Substitutions in a minibinder directed at a Streptomyces transcriptional regulator

The target was a transcriptional regulator from Streptomyces, with the sequence: MSSASDAVGLRRARFARRLPATLAALAGPHHGAVSLPLHLAWSGLREFDLDHPRLRMSCYRIALAEGSHDDLVEYLNRDLILAMWPILRTLISRDIRDVWENAFGELKELDD

The starting design was a minibinder of 65 residues: NEERIEALEDGRYIARKDVNFFFDRLRDYLASLSPEERAKAKARYRKLNAAFFPNGELEAFLRSQ

The predicted pose of the binder on its target:
Amino acid sequence: MSSASDAVGLRRARFARRLPATLAALAGPHHGAVSLPLHLAWSGLREFDLDHPRLRMSCYRIALAEGSHDDLVEYLNRDLILAMWPILRTLISRDIRDVWENAFGELKELDD
Amino acid sequence: NEERIEALEDGRYIARKDVNFFFDRLRDYLASLSPEERAKAKARYRKLNAAFFPNGELEAFLRSQ
């Protein structure tokens, strides 16, 4: 029935539907503690200190991997995702990475 | 304030696992490259990701690849 090419296309379309309209639409906090909702925090850890770079990284990894459109808008911040993209793009799946980079040229510009 | 300390320690455990995963992914990627392409990728990762590894961890890893 479906080929590997079809499965990749369906996954990428699903990820693309979650995207904010622009990076500026990301309205999440820039600093301080964030409590992720239970549907994102399967590991049990729900609170992340955004003032700690590696905790911020893990918070953003989880949101990018698992978040709906509304989750992304609520929890991610434009300036933070730009600052962390060089490490985040290696942590998240290739399909998610490609969908975001194709949609937002600002993320590709970090690769000078 | 033991609850706050415990939450920070739990978060650091999760962040450590993510750092380990980053290096596992990077190892696999670098291994897939020709020697010339690998040297270029190492230089790029060093430039773009060093701020997340202030204690020399990234440089030590890259030298081992």

Nothing was tested in the laboratory; all structures and effects on binding were computational predictions.

The first step introduced Asp18Asn and Asn49Val into the binder, and predicted binding fell far below that of the starting design. Asp18, in the first helix, had formed a salt bridge with target Arg61 and a hydrogen bond with target Ser58, while the loop residue Asn49 had rested on target Pro86. The variant could not be placed reliably on the target. Losing the charge pair may have contributed, but the two effects were inseparable, and neither substitution was kept.

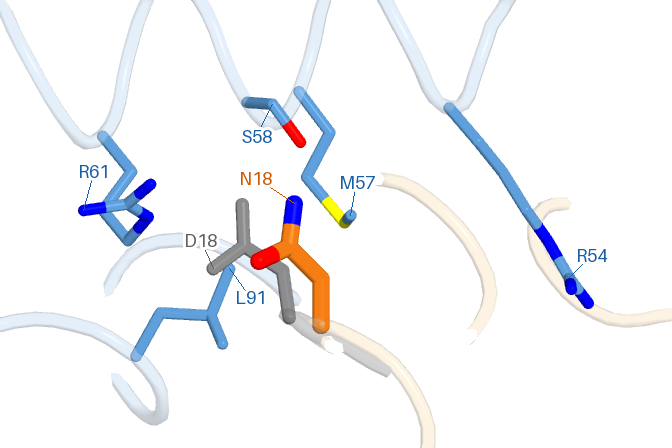
Asp18Asn overlaid on the earlier pose, with the old side chain in gray, the new one in orange and target residues, including Ser58 and Arg61, in blue. The close-ups each come from a single predicted structure, whose polar contacts are dashed; the text follows the consensus of the predictions, so the two can differ.

Ile14His with Lys47Asp was a loss for predicted binding. In the first helix, His14 lay against target Leu45 as isoleucine had, but Asp47 in the second helix lost the lysine's salt bridge to target Asp112 and found no steady partner. Either the charge reversal or the more polar ring beside a leucine could have been responsible, and the starting design was retained.

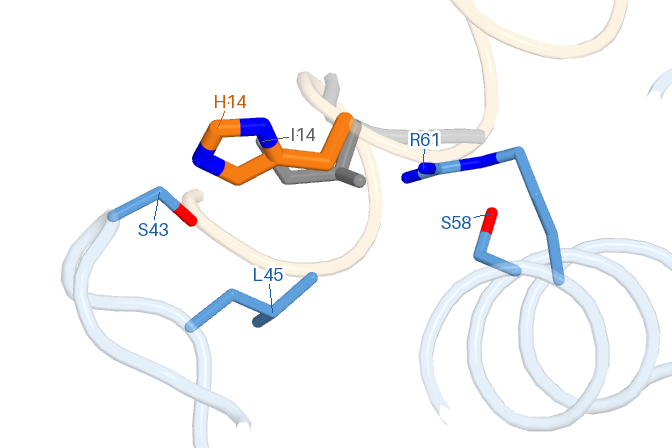
Ile14His beside target Ser43 and Leu45.

The variant carrying Ala15Ser, Arg44Asn and Leu48Met was predicted to associate far less readily than the starting design. The original residues had touched target Arg54, Asp111 and Pro86, respectively. Removing Arg44 from the second helix might have eased repulsion from target Arg89, yet no dependable complex emerged, and the set was discarded.

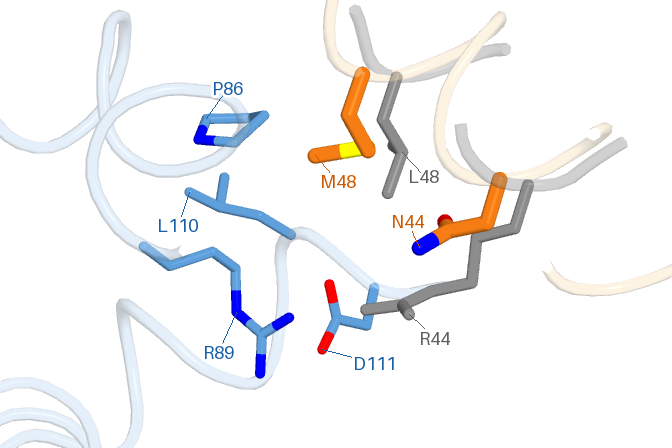
Leu48Met and Arg44Asn on the earlier pose, near target Pro86, Arg89 and Asp111.

The effect of Ala15Pro, Asn49Tyr and Phe52Tyr was to reduce predicted binding greatly, leaving the bound arrangement uncertain. Proline may have distorted the first helix where Ala15 met target Arg54. In the loop, the tyrosines added bulk near target Pro86 and a hydroxyl where Phe52 had contacted the target's nonpolar Met84 and Ile87. None was carried forward.

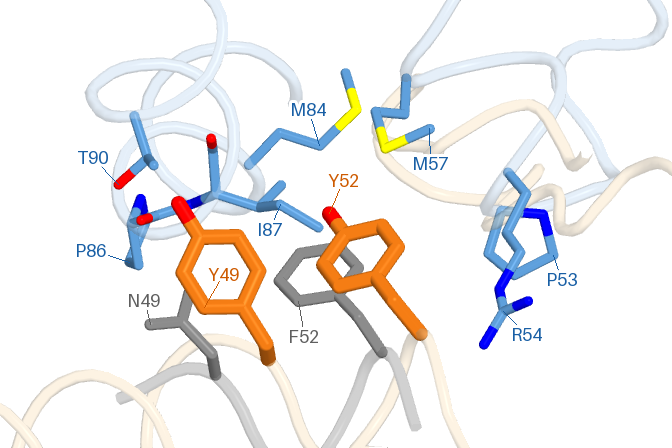
Asn49Tyr and Phe52Tyr on the earlier pose, near target Met84, Pro86 and Ile87.

After Phe52Met and Glu57Arg, modelled binding dropped steeply, and the pair was rejected. Methionine removed the aromatic ring that had lain against target Met84 and Ile87. In the third helix, Glu57 had formed a salt bridge with target Arg54, so arginine plausibly turned attraction into repulsion, although there was no trustworthy structure to confirm it.

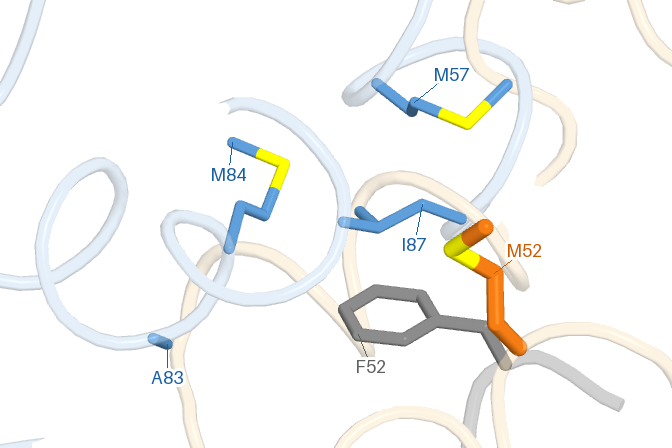
Phe52Met on the earlier pose, beside target Met84 and Ile87.

Phe21His, Leu48Gln and Phe52Tyr together were a large predicted loss and were not retained. Phe21, in the first helix, had only grazed target Leu91, whereas Leu48 and Phe52 had covered target Pro86, Met84 and Ile87. Every replacement was more polar, which may have suited this hydrophobic surface poorly, but the new contacts could not be established.

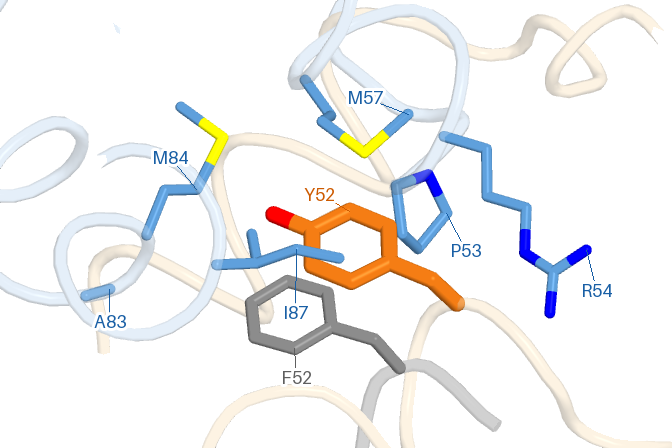
Phe52Tyr on the earlier pose, among target Met57, Met84 and Ile87.

With Ala15Glu, Val19Ala and Phe21Arg, the binder was expected to associate much less readily, so the starting design remained the best design so far. Ala15 and Val19 had both lain against target Arg54. Glutamate could in principle have paired with that arginine, but the set also trimmed the valine and put a charge near target Leu91, and no convincing binding mode was found.

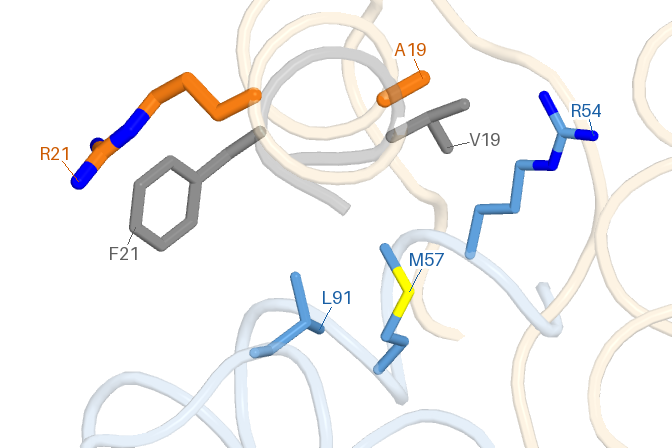
Phe21Arg and Val19Ala on the earlier pose, near target Arg54, Met57 and Leu91.

What Asp18Ile and Asn49Asp did was to raise predicted binding, and this variant became the best design so far. Ile18 exchanged the aspartate's hydrogen bond and salt bridge for packing against target Arg54, Ser58 and Leu91. Asp49 left target Pro86 and only brushed target Arg56 and Ile87. Elsewhere, binder Ile14 gained target Leu55 as a partner, and binder Leu48 gained target Ile87. The salt bridge to target Arg61 was therefore dispensable here, perhaps because broader nonpolar contact compensated, though neither substitution could be credited alone.

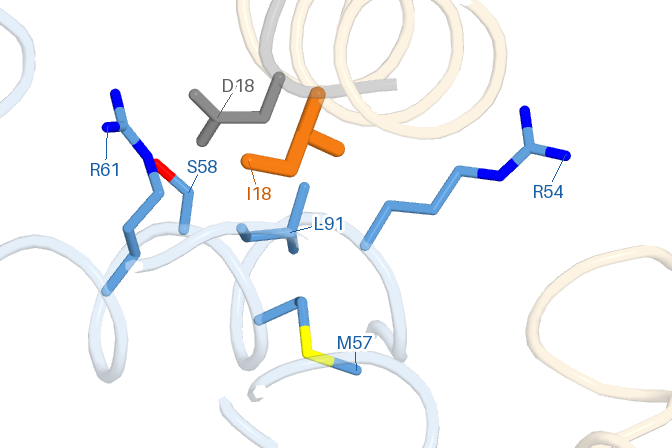
Asp18Ile among target Arg54, Ser58, Arg61 and Leu91.

Following Ile18Asp, Phe21Gln and Leu48Asp, computed binding moved sharply downward from the best design so far. The three hydrophobic side chains had between them covered target Leu91, Pro86 and Ile87, among other residues. Polar or charged groups would probably be costly to bury there. The variant had no well-defined position on the target and was dropped.

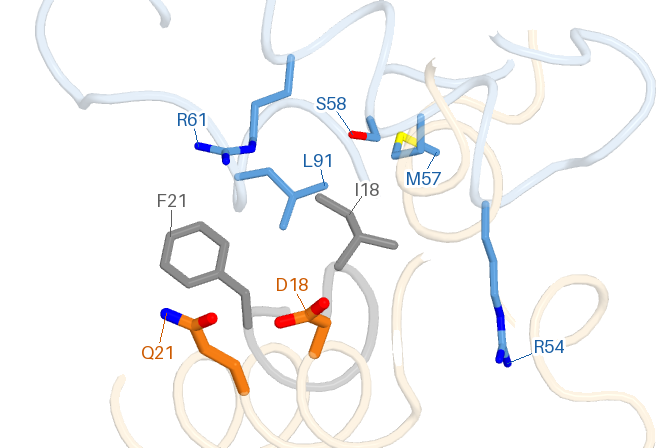
Ile18Asp and Phe21Gln on the earlier pose, near target Ser58, Arg61 and Leu91.

The combination of Phe21Trp, Phe22Trp and Ala51Asp was a gain for predicted binding, and all three were carried forward. Trp21 kept the contacts with target Arg61 and Leu91. Its helical neighbour Trp22 still lay against target Ile87, Thr90 and Leu91, and added a hydrogen bond to the backbone of Ile87, which an indole can donate and a phenyl ring cannot. Asp51, in the loop, only skimmed target Pro53 and Arg54. Binder Pro54 also came against target Arg54, while binder Phe52 lost contact with target Pro53. The new hydrogen bond was a plausible contributor, but this step did not isolate it.

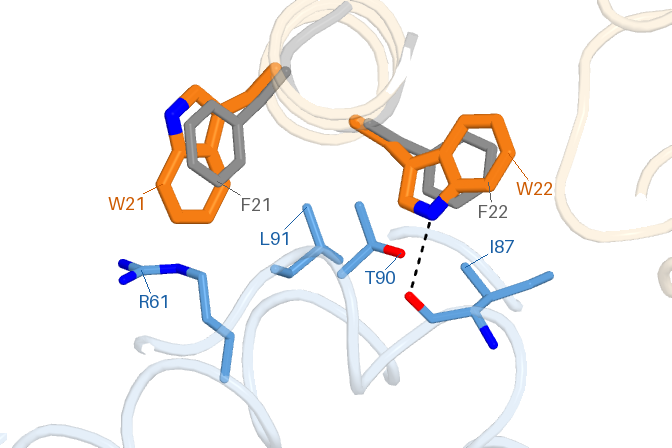
Phe22Trp and Phe21Trp against target Arg61, Ile87, Thr90 and Leu91.

The Ile18Trp and Trp21Tyr variant was predicted to associate far less readily than the best design so far and was set aside. Trp18 reached target Met57 and Ile87 and hydrogen-bonded to the backbone of target Arg54, while Tyr21 lost target Arg61. The binder shifted, gaining contacts that included a salt bridge from its Glu57 to target Arg54, but its Trp22 and Arg25 lost their hydrogen bonds to the target backbone at Ile87 and Ile92. The bulky ring at position 18 may have displaced the helix.

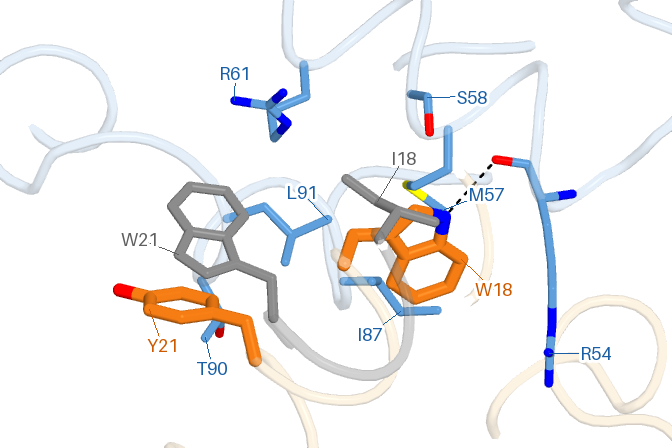
Ile18Trp and Trp21Tyr among target Arg54, Met57, Ile87 and Leu91.

Ile14Tyr and Asp49Asn greatly weakened modelled binding and were not kept. Ile14 had fitted against target Leu45 and Leu55, whereas Asp49 had scarcely reached target Ile87. A poor fit of the larger tyrosine beside the leucines seemed the likelier cause, although the complex was too uncertain to show it.

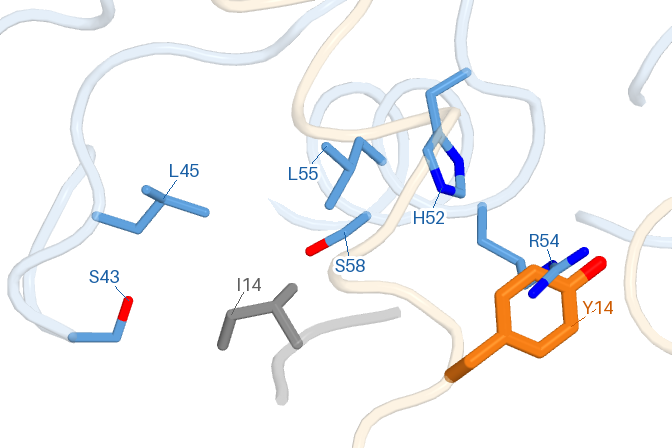
Ile14Tyr on the earlier pose, beside target Leu45 and Leu55.

After Ala7Val, Ile18Thr and Leu26Arg, all in the first helix, predicted binding fell a long way, and the variant was rejected without a reliable pose. Ala7 and Leu26 had made only glancing contact with target Leu45 and Thr90, respectively. Threonine preserved the branching of Ile18 but offered less nonpolar surface to target Leu91, which was one possible explanation.

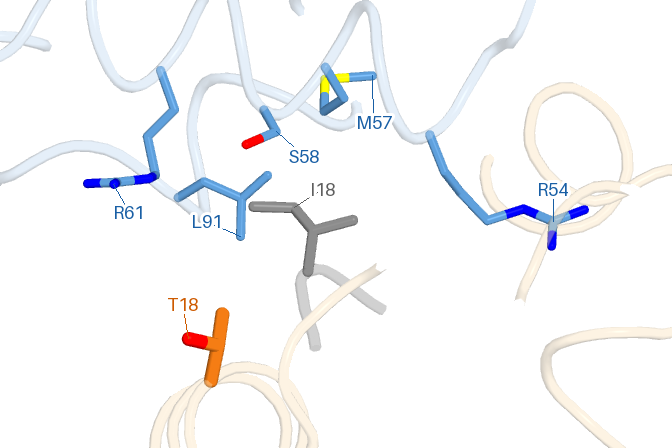
Ile18Thr on the earlier pose, near target Arg54, Ser58 and Leu91.

Trp22Phe with Asp49Ile amounted to a heavy loss for computed binding, and no settled arrangement was obtained. Phenylalanine removed the hydrogen-bond donor facing the backbone of target Ile87, and isoleucine replaced a charge at the edge of the interface. Since earlier designs had accommodated Phe22, the loop substitution may have shared responsibility. Both were discarded.

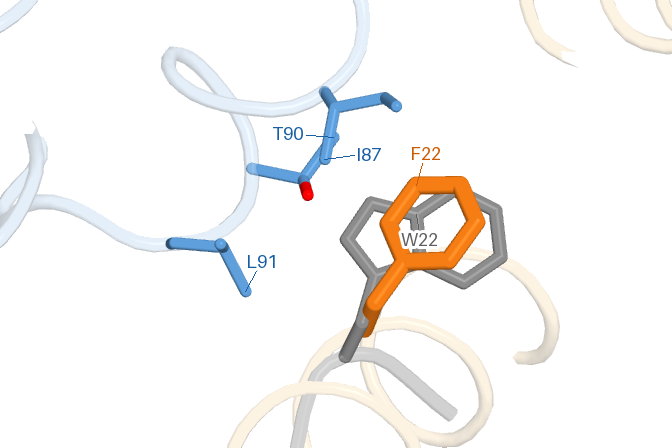
Trp22Phe beside target Ile87, Thr90 and Leu91.

The variant with Trp21Tyr and Pro54Asp was expected to associate about as readily as the best design so far, which it did not replace. Tyr21 kept target Leu91 but lost target Arg61, and the loop's Asp54 formed a salt bridge with target Arg54 in place of the proline's packing. Among other changes, binder Arg25 gained a hydrogen bond to the backbone of target Thr90, binder Arg16 approached the like charge of target Arg54, and binder Leu48 left target Pro86. These effects may have cancelled. The tolerance of Tyr21 here pointed to Ile18Trp as the main liability when those two were paired.

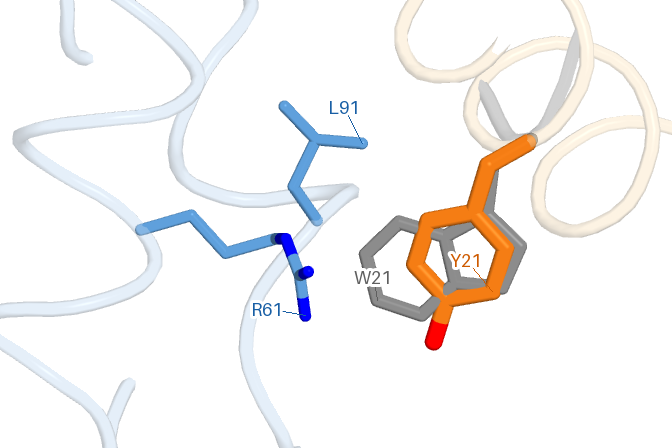
Trp21Tyr beside target Arg61 and Leu91.

The effect of Leu48Pro and Phe53Pro was to cut predicted binding severely, and neither was adopted. Both loop residues had rested on target Ile87, and Leu48 also on target Pro86. Prolines would have removed much of that covering and constrained the backbone around binder Phe52, which might explain why no credible complex was found.

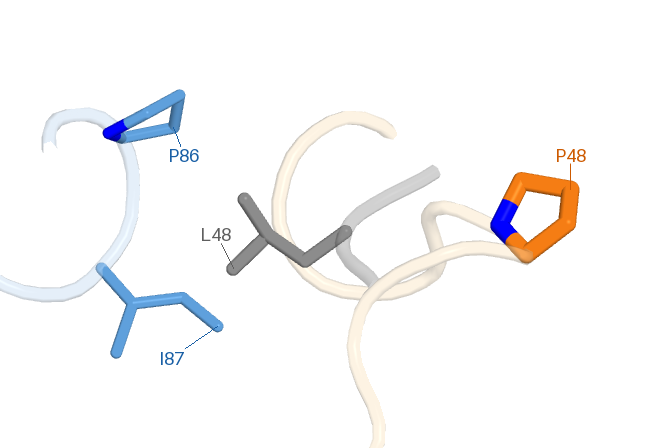
Leu48Pro on the earlier pose, near target Pro86 and Ile87.

With Ile18Leu and Asp51Phe, modelled binding sank far below that of the best design so far, which was retained. Leucine changed only the branching of the side chain facing target Arg54, Ser58 and Leu91, and Asp51 had hardly touched the target. The new placement was uncertain, and the old contacts did not explain so large a decline.

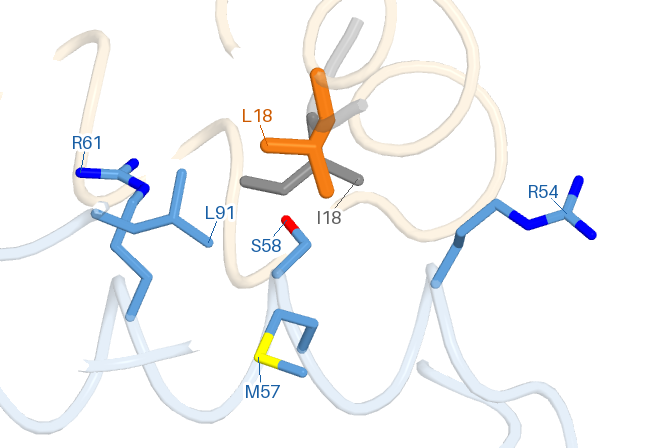
Ile18Leu on the earlier pose, among target Arg54, Ser58 and Leu91.

Ile18Trp, Leu26His and Phe52Glu were a large loss for predicted binding and were rejected, with no dependable structure to inspect. Leu26 had been marginal at target Thr90, but Phe52 had nestled against target Arg54, Met57 and Ile87. A carboxylate probably suited that largely nonpolar site poorly, and tryptophan may again have been too bulky at position 18.

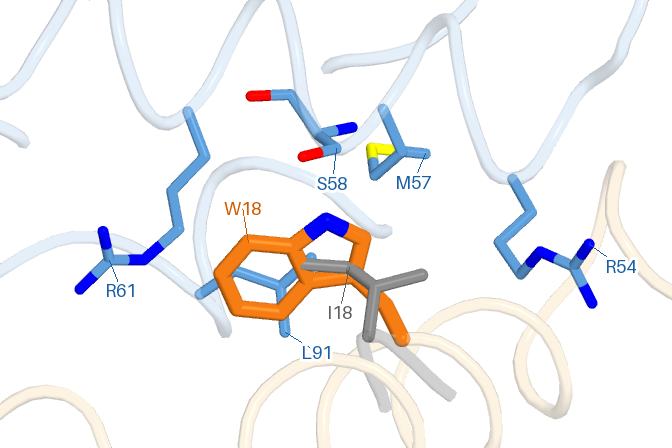
Ile18Trp near target Arg54, Met57, Ser58 and Leu91.

The best design overall carried Asp18Ile, Phe21Trp, Phe22Trp, Asn49Asp and Ala51Asp. It was predicted to bind far better than the starting design, with a confidently modelled interface, and had the sequence: NEERIEALEDGRYIARKIVNWWFDRLRDYLASLSPEERAKAKARYRKLDADFFPNGELEAFLRSQ

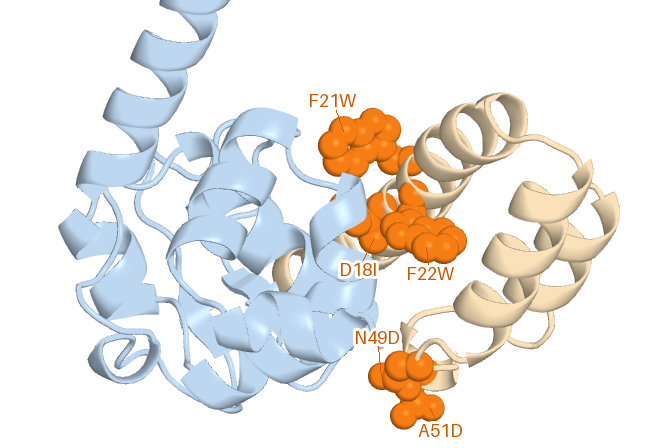
The whole final complex, with the target in pale blue, the binder in pale orange and the side chains that differ from the start as orange spheres.

Taken together, the predictions favored a mostly hydrophobic face built from the binder's first helix and a loop. On the helix, they favored isoleucine at position 14 against target Leu45 and Leu55, compact Ala15 and Val19 along target Arg54, and isoleucine at position 18 against target Arg54, Ser58 and Leu91. Position 21 suited a large aromatic residue beside target Leu91, while binder Trp22 and Arg25 supplied hydrogen bonds to the target backbone. In the loop, Leu48, Phe52 and Phe53 gathered around target Ile87, and the backbone of Phe52 hydrogen-bonded to target Arg54. Aspartate was accommodated at the peripheral binder positions 49 and 51, and in one variant at 54.

The predictions disfavored variants that put polar residues or proline in place of the loop's leucine and phenylalanines, or rings at position 14. Once Ile18 was present, every variant replacing it fared much worse, even with leucine, suggesting that shape mattered as well as hydrophobicity. Because substitutions always came in groups, these preferences for individual positions remained inferences.